# Reshaping a nanobody's interface with beta-lactamase

The starting design was a 122-residue nanobody (VHH) that met its target, beta-lactamase, through all three CDRs and part of its framework. The structures and binding effects described here were all computed predictions, not laboratory measurements.

Target sequence: MKKNKFRKGNEIMSKLCKANVYKACRNVSISYENGFGVKQDYFKAKELYEKACKGNDYVACFNLGIIYKYGQGIKQDYQKTNEFYKKACDGGHNTACFYYNAQEVK

Starting nanobody: QVQLVETGGGLVQAGGSLRLSCAASGNFGNIRLMGWYRQAPGKQRELVAAIFGDGSTGYADSVQGRFTISRDNAKNAVYLQMNSLTPEDTAVYFCNAYVRPSSSTPESEKYWGQGTQVTVSS

The predicted pose of the binder on its target:
């Protein structure tokens, strides 16, 4: 029952994402990341997080940084992690800001 | 331009407290984060506490519950209250400001104070 509810929700959010409702892109990304009503697919989640982040959804930027930090379905890349944390930080995401600044040693 | 000067360091017995102050001058409008870092001999500099523009705070696990960062916007000052100090807290403490990009400074900038020594004796 919960999987069928997610499936219909994902269909709606996918249409909204195509119409550049970036919060919807992030919501569909979360579904692909966790397998909610869709088969888990880290590459698809990454693509949709990238679209949302380009549209200044800074939670999506933070989540994209996490994907690169752990190499989930893609090659681990700490430089990209920091790049996306920085974008999220500059956009007002405080957790990303703490992590970005905690990793800069100089 | 932001300039930072730390005060309040010194020698304290284990279990004691210190309050560090950081006097800031310059433009606060673009500051995303002000923070306290520390560097013990032979170790990398680490962020221990941060305060954001909205007043929310973040702490390293090693100081959570013992240290409190606060800000006085009227005085352009940031404080670090350090309680229940142990010898492991011995370090030079640095005040830091992170300034996000703007039209006149297209890259982010970090500003550092000169540091203040904190020594916790057993």
């Amino acid at each position: 029952m919960k999987k069928n509810k997610f499936r219909k929700g994902n269909e709606i959010m996918s249409k909204l994402c195509k119409a550049n409702v970036y919060k919807a892109c992030r919501n569909v990304s979360i579904s692909y990341e966790n397998g909610f009503g869709v088969k888990q697919d880290y590459f698809k989640a990454k693509e949709l997080y990238e679209k949302a982040c380009k549209g200044n959804d800074y939670v999506a930027c933070f989540n994209l940084g996490i994907i690169y930090k752990y190499g989930q379905g893609i090659k681990q890349d700490y430089q990209k992690t920091n790049e996306f944390y920085k974008k999220a930080c500059d956009g007002g995401h405080n957790t990303a800001c703490f992590y970005y600044n905690a990793q800069e040693v100089k | 331009q932001v300039q930072l000067v730390e005060t309040g360091g010194g020698l304290v017995q284990a279990g004691g407290s210190l309050r560090l102050s950081c006097a800031a001058s310059g433009n606060f409008g673009n500051i995303r984060l002000m923070g306290w870092y520390r560097q013990a001999p032979g170790k990398q500099r680490e962020l221990v506490a941060a305060i954001f523009g909205d007043g929310s705070t973040g702490y390293a696990d090693s100081v959570q519950g013992r240290f409190t960062i606060s800000r006085d916007n009227a005085k352009n000052a940031v404080y670090l209250q350090m309680n229940s100090l142990t010898p492991e807290d011995t370090a030079v403490y640095f005040c830091n400001a992170y300034v996000r990009p703007s039209s006149s400074t297209p890259e982010s900038e970090k500003y550092w104070g000169q540091g203040t020594q904190v020594t916790v004796s057993s």

Numbering runs sequentially along each chain, without an antibody numbering scheme.

The binder sat against a largely helical surface. In CDR1, R32 hydrogen-bonded to the target's C89 backbone and N94, while L33 rested against target C97 and N101. In CDR2, F52 covered target N94, C97 and F98, and D54 and S56 formed hydrogen bonds with N94. The binder's L47 and A50 also lay against target F98.

In CDR3, Y98 touched target C89, Y100 and N101 and hydrogen-bonded to D90, which the binder's R100 and P101 also contacted. Target N101 made hydrogen bonds with the binder's K110 and, through its backbone, with framework residue Y37.

Each variant was built on the running best, initially this design, and compared with it.

## Y59A

With Y59A, the binder was predicted to hold the target more loosely. The CDR2 tyrosine had only grazed target F98, yet the alanine variant could not be placed on the target with confidence. So faint a contact did not explain the loss, and the tyrosine stayed.

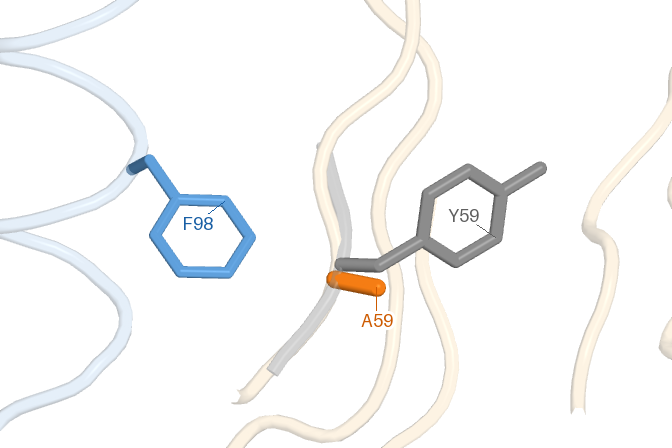
Y59A is shown near target F98, with the old side chain in gray, the new one in orange and the target's residues in blue. In every panel, a dashed line is a polar contact in that particular model; a bond that most other predictions lack is treated as absent in the text.

## F52Y

F52Y was expected to make the binder less potent at binding than the running best. This CDR2 phenylalanine had lain across target N94, C97 and F98, and with tyrosine no reliable pose emerged. The added hydroxyl may have been hard to accommodate on this partly hydrophobic patch, since burying a polar group without a partner is costly.

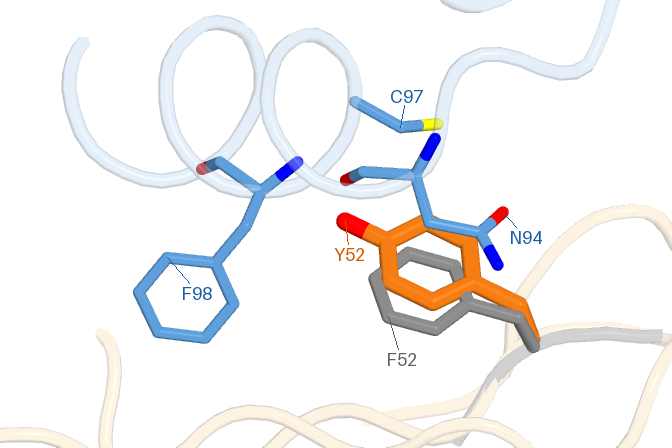
F52Y is shown with target N94, C97 and F98, the variant laid onto the earlier design's pose.

## D54H

Relative to the running best, D54H weakened the modelled interaction. The CDR2 aspartate had hydrogen-bonded to target N94, whereas the histidine variant's position was uncertain. A compact carboxylate readily accepts a hydrogen bond from an amide, and the bulkier ring perhaps could not reproduce that geometry. The starting design remained the running best.

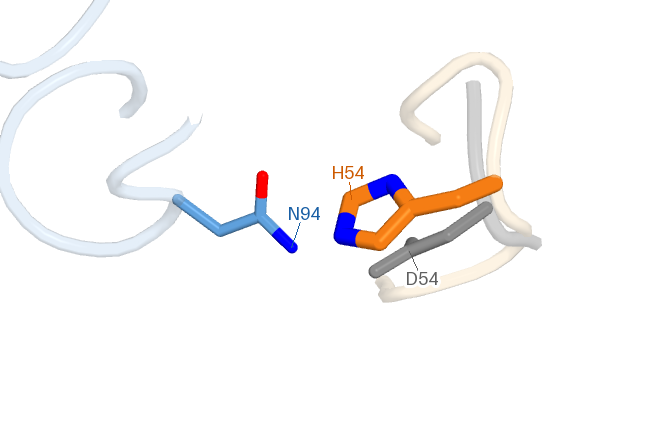
D54H is shown beside target N94, the variant laid onto the earlier design's pose.

## K110R

After K110R, the binder showed a large gain in predicted affinity. Arginine kept the hydrogen bond that this CDR3 lysine had made to target N101 and also leaned against target V105. The framework became more involved too, with Y37 reaching target V105 and both Q44 and R45 meeting target K106, although the binder's L33 lost touch with target C97.

Arginine's broad, flat guanidinium group can donate hydrogen bonds while offering a face for packing, which may have helped seat the end of the target chain against the framework. This variant became the running best.

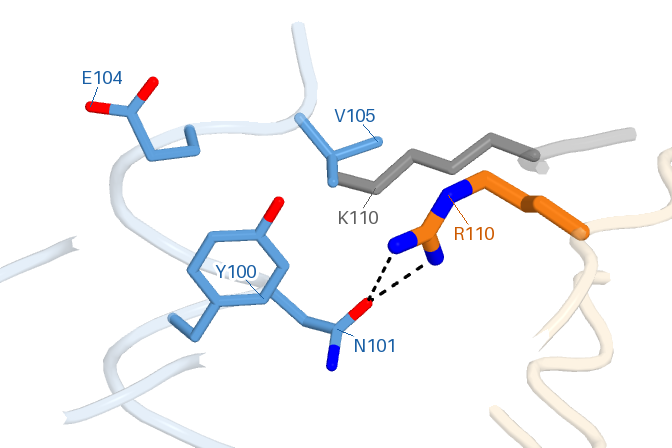
K110R is shown with target Y100, N101, E104 and V105.

## Y98I

The computed change in binding for Y98I was a large decrease. In the running best, this CDR3 tyrosine lay against target C89 and Y100 and hydrogen-bonded to D90. Isoleucine left the binder without a dependable pose. It has neither the ring nor the hydroxyl, so it probably could not span the same surface. The tyrosine was retained.

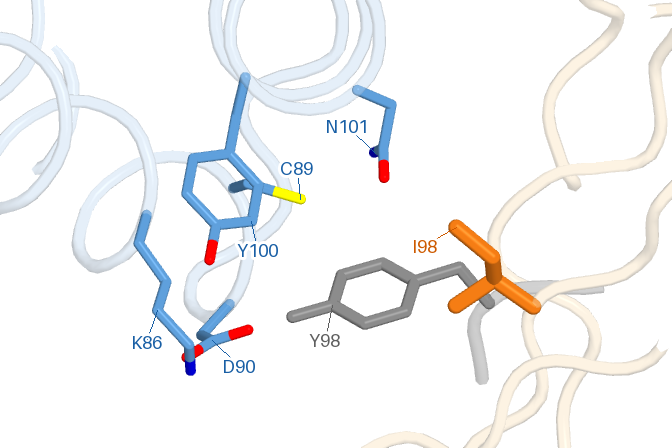
Y98I is shown among target K86, C89, D90, Y100 and N101.

## R100L

With R100L, the binder was predicted to grip the target more tightly. The CDR3 arginine had been hydrogen-bonded to the backbone of target D90, and leucine simply rested against that residue. The binder's S108 lost its hydrogen bond to D90. Binder R32 also left D90, gaining hydrogen bonds to target N94 and the G92 backbone, along with contact with C97.

Removing a positive charge beside an aspartate might seem unfavorable, but the modelled hydrogen bond had been to the backbone. A shorter, neutral side chain may have let R32 settle into a better position. R100L joined K110R in the running best.

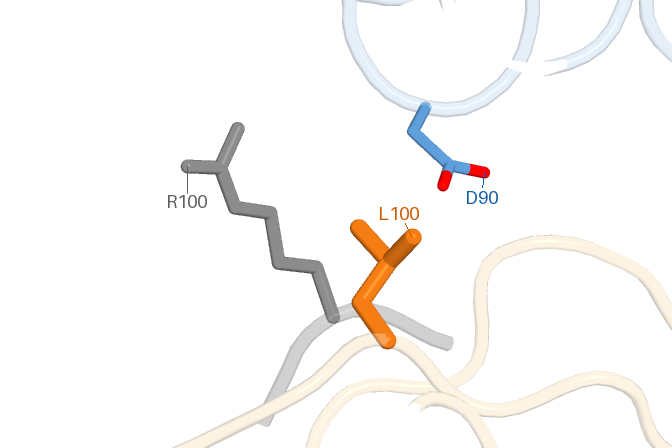
R100L is shown next to target D90.

## L33F

L33F was expected to leave the binder about as potent at binding as the running best. At this CDR1 position, phenylalanine kept leucine's contact with target N101 and added one with C97, while the binder's Q44 parted from target K106. The ring apparently fitted without offering a net benefit, and it was not adopted.

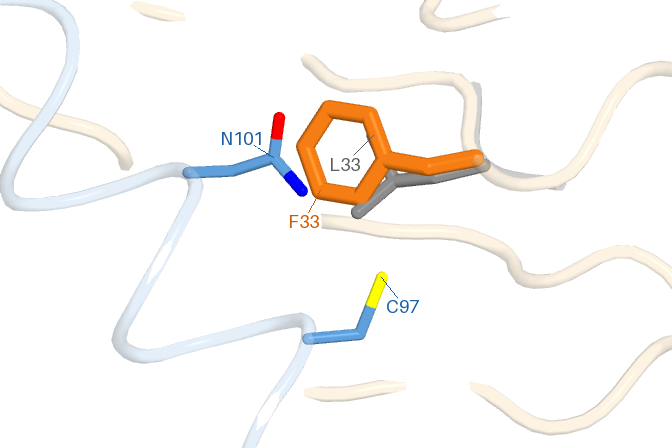
L33F is shown with target C97 and N101.

## L33M

Relative to the running best, L33M strengthened the modelled interaction. Methionine lay against target N101 just as leucine had, so the contacts did not account for the gain. Its flexible, unbranched chain may have fitted the space more comfortably than leucine or phenylalanine. The running best now carried L33M+R100L+K110R.

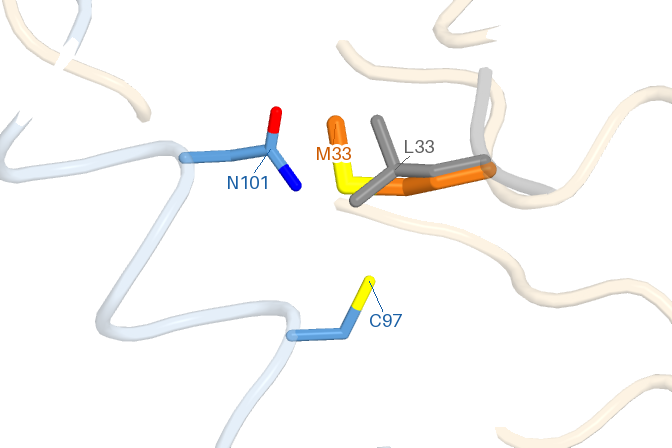
L33M is shown with target C97 and N101.

## Y59A again

After Y59A on this background, predicted affinity was roughly level with the running best. Tyrosine and alanine both only skimmed target F98. The same replacement had been unfavorable in the starting design, so the intervening changes may have made the pose less dependent on this CDR2 residue. With no gain, the tyrosine stayed.

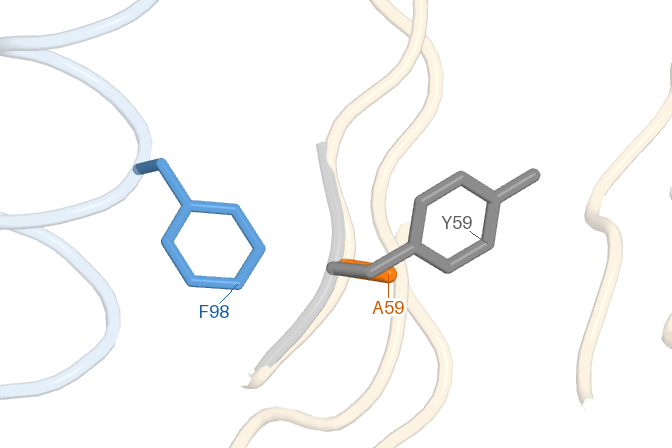
Y59A is shown near target F98.

## L100Y

For L100Y, the computed effect was a steep drop in binding. Leucine had sat against target D90, but the CDR3 tyrosine merely brushed D90 and G92. The binder's P101 picked up contact with D90, while its R32 lost close contact with target C89. The ring was plausibly too bulky to fit here without disturbing R32, and leucine was kept.

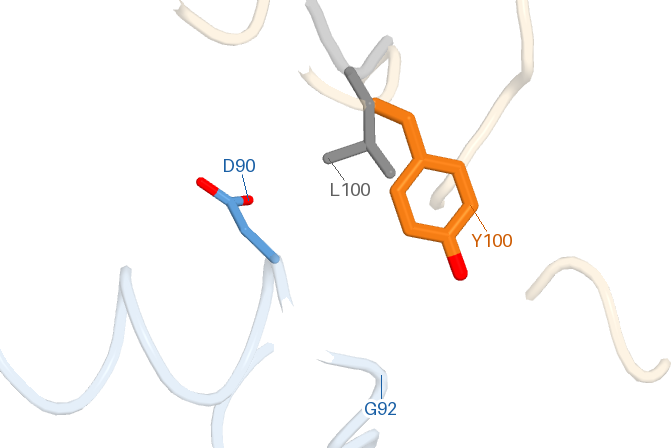
L100Y is shown with target D90 and G92.

## G58N

G58N was predicted to loosen the binder's hold on the target. The CDR2 glycine had hardly reached target F98, whereas asparagine pressed against it, and the binder's Y98 gained contact with target C97. However, binder F52 came away from target F98, and binder R32 no longer nestled against target C89. The new side chain seemed to gain its contact by displacing more useful ones, and it was not carried forward.

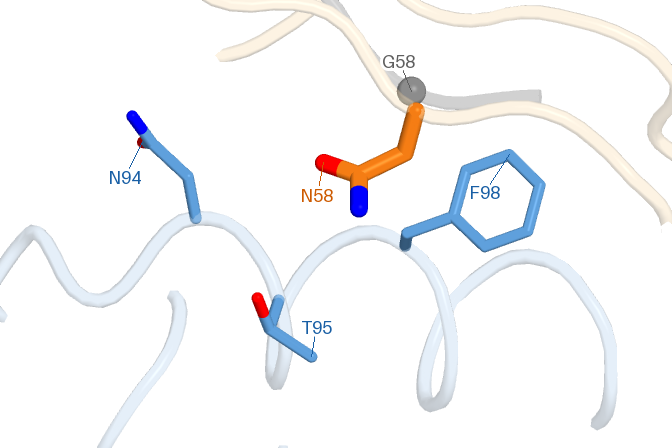
G58N is shown with target N94, T95 and F98.

## Y98L

Y98L was expected to render the binder far less potent at binding than the running best. Leucine lost the CDR3 tyrosine's hydrogen bond to target D90 and its contacts with target C89 and Y100, only grazing N101. Elsewhere, binder R32 lost its packing against target C89, and Q44 and R45 separated from target K106.

Together with the isoleucine result, this suggested that hydrophobic bulk alone was insufficient, though neither variant separated the ring's contribution from the hydroxyl's. The tyrosine stayed.

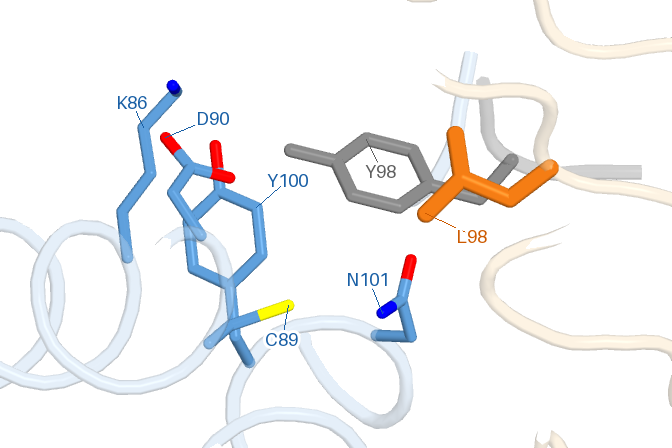
Y98L is shown among target K86, C89, D90, Y100 and N101.

## S108Y

Relative to the running best, S108Y made the modelled interaction weaker. The CDR3 serine had been in marginal contact with target K86, and tyrosine found no consistent partner on the target. These contacts said little about the loss, although a large ring might have altered the loop's preferred shape. Serine was retained.

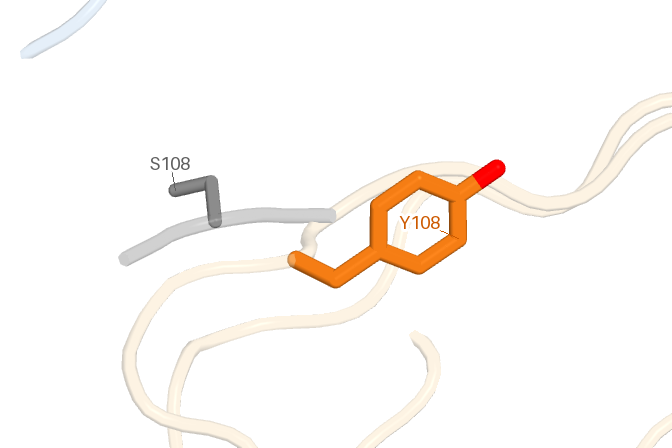
S108Y is shown with the old binder laid onto the new pose and no target residue close enough to be drawn.

## L100S

After L100S, the binder showed about the same predicted affinity as the running best. Serine stayed in contact with target D90 and added a hydrogen bond to it, and the binder's P101 also met D90. Since leucine and serine fared alike, while arginine and tyrosine did worse, modest size seemed to matter more than hydrophobicity at this CDR3 position. Leucine remained.

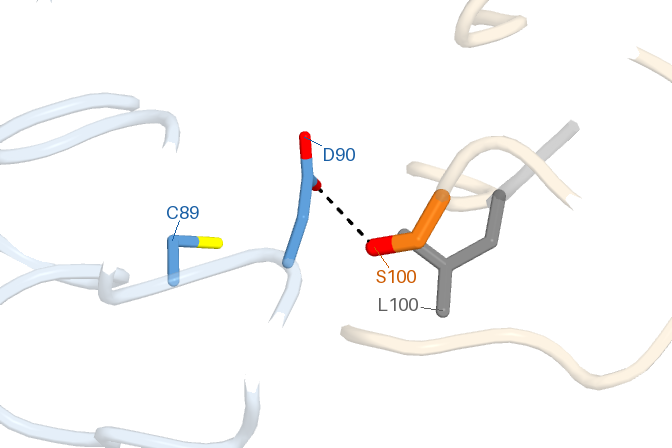
L100S is shown with target C89 and D90.

## R32K

The computed change for R32K was a large decrease in binding. The CDR1 arginine had hydrogen-bonded to target N94 and to the backbones of C89 and G92, while lying against C89, G92 and C97. Lysine kept the N94 bond and the packing against G92 and C97, but lost the backbone bonds and the C89 contact. The binder's Y98 newly touched target N101.

Positive charge alone was apparently not enough. Arginine's forked tip can reach several acceptors at once, an arrangement that lysine's amino group probably could not match. Arginine stayed.

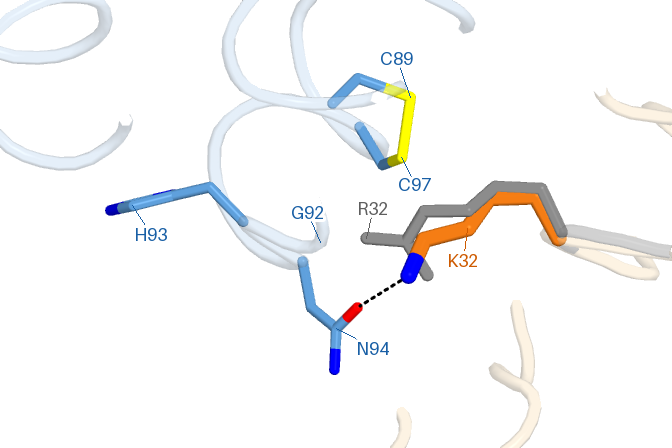
R32K is shown with target C89, G92, H93, N94 and C97.

## R32H

With R32H, the binder was predicted to bind much more loosely. Like lysine, histidine preserved the bond to target N94 and the contacts with G92 and C97, but gave up C89 and the backbone hydrogen bonds. New contacts of binder M33 with target C97, binder Y98 with target N101 and binder P101 with target D90 did not compensate. The shared loss pointed to arginine's backbone bonds as an important anchor, and R32 was kept.

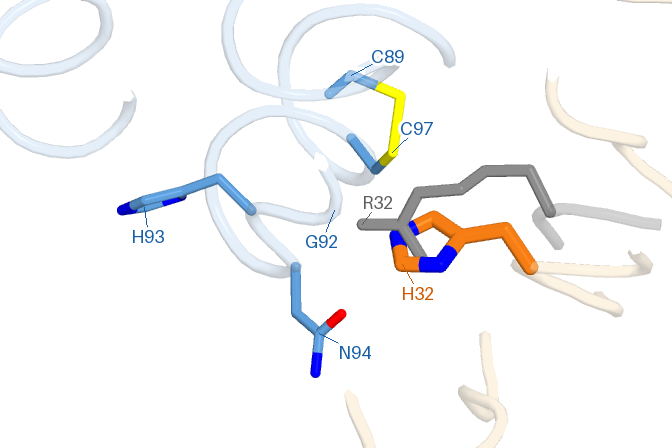
R32H is shown with target C89, G92, H93, N94 and C97.

## The final design

The best design overall carried L33M+R100L+K110R. It was predicted to bind far more strongly than the starting nanobody, and its interface was modelled with confidence.

Final nanobody: QVQLVETGGGLVQAGGSLRLSCAASGNFGNIRMMGWYRQAPGKQRELVAAIFGDGSTGYADSVQGRFTISRDNAKNAVYLQMNSLTPEDTAVYFCNAYVLPSSSTPESERYWGQGTQVTVSS

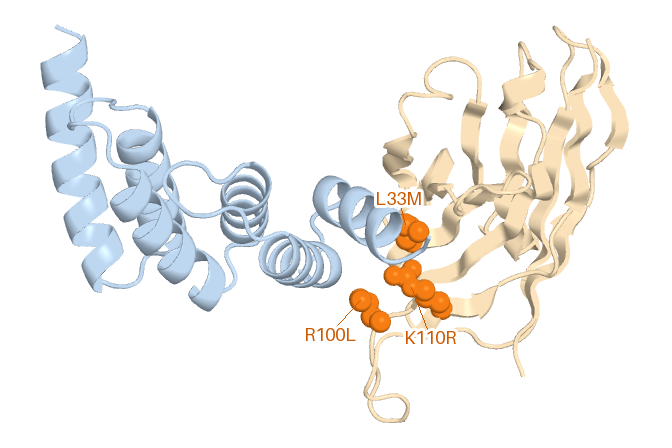
The whole final complex is shown with the target in pale blue, the binder in pale orange and the side chains that differ from the start as orange spheres.

## What this target wants from a binder

The predictions favored arginine at binder position 32, reaching the target's C89 and G92 backbones, and tyrosine at binder position 98, spanning target C89, D90 and Y100. They also favored arginine at binder position 110, engaging target N101 and V105, with the framework lying along V105 and K106.

In CDR2, phenylalanine was preferred at position 52, over target N94, C97 and F98, and aspartate at position 54, beside N94, though each was compared with only one alternative. Binder position 33 did best with flexible methionine against target N101. Binder position 100 suited a neutral side chain of modest size, leucine or serine, beside target D90.

The predictions argued against lysine or histidine at binder position 32, aliphatic replacements at 98, tyrosine at 52, 100 or 108, histidine at 54 and asparagine at 58. Removing the binder's Y59 brought no benefit. Overall, they favored keeping the arginine and aromatic anchors seated over adding contacts at their expense.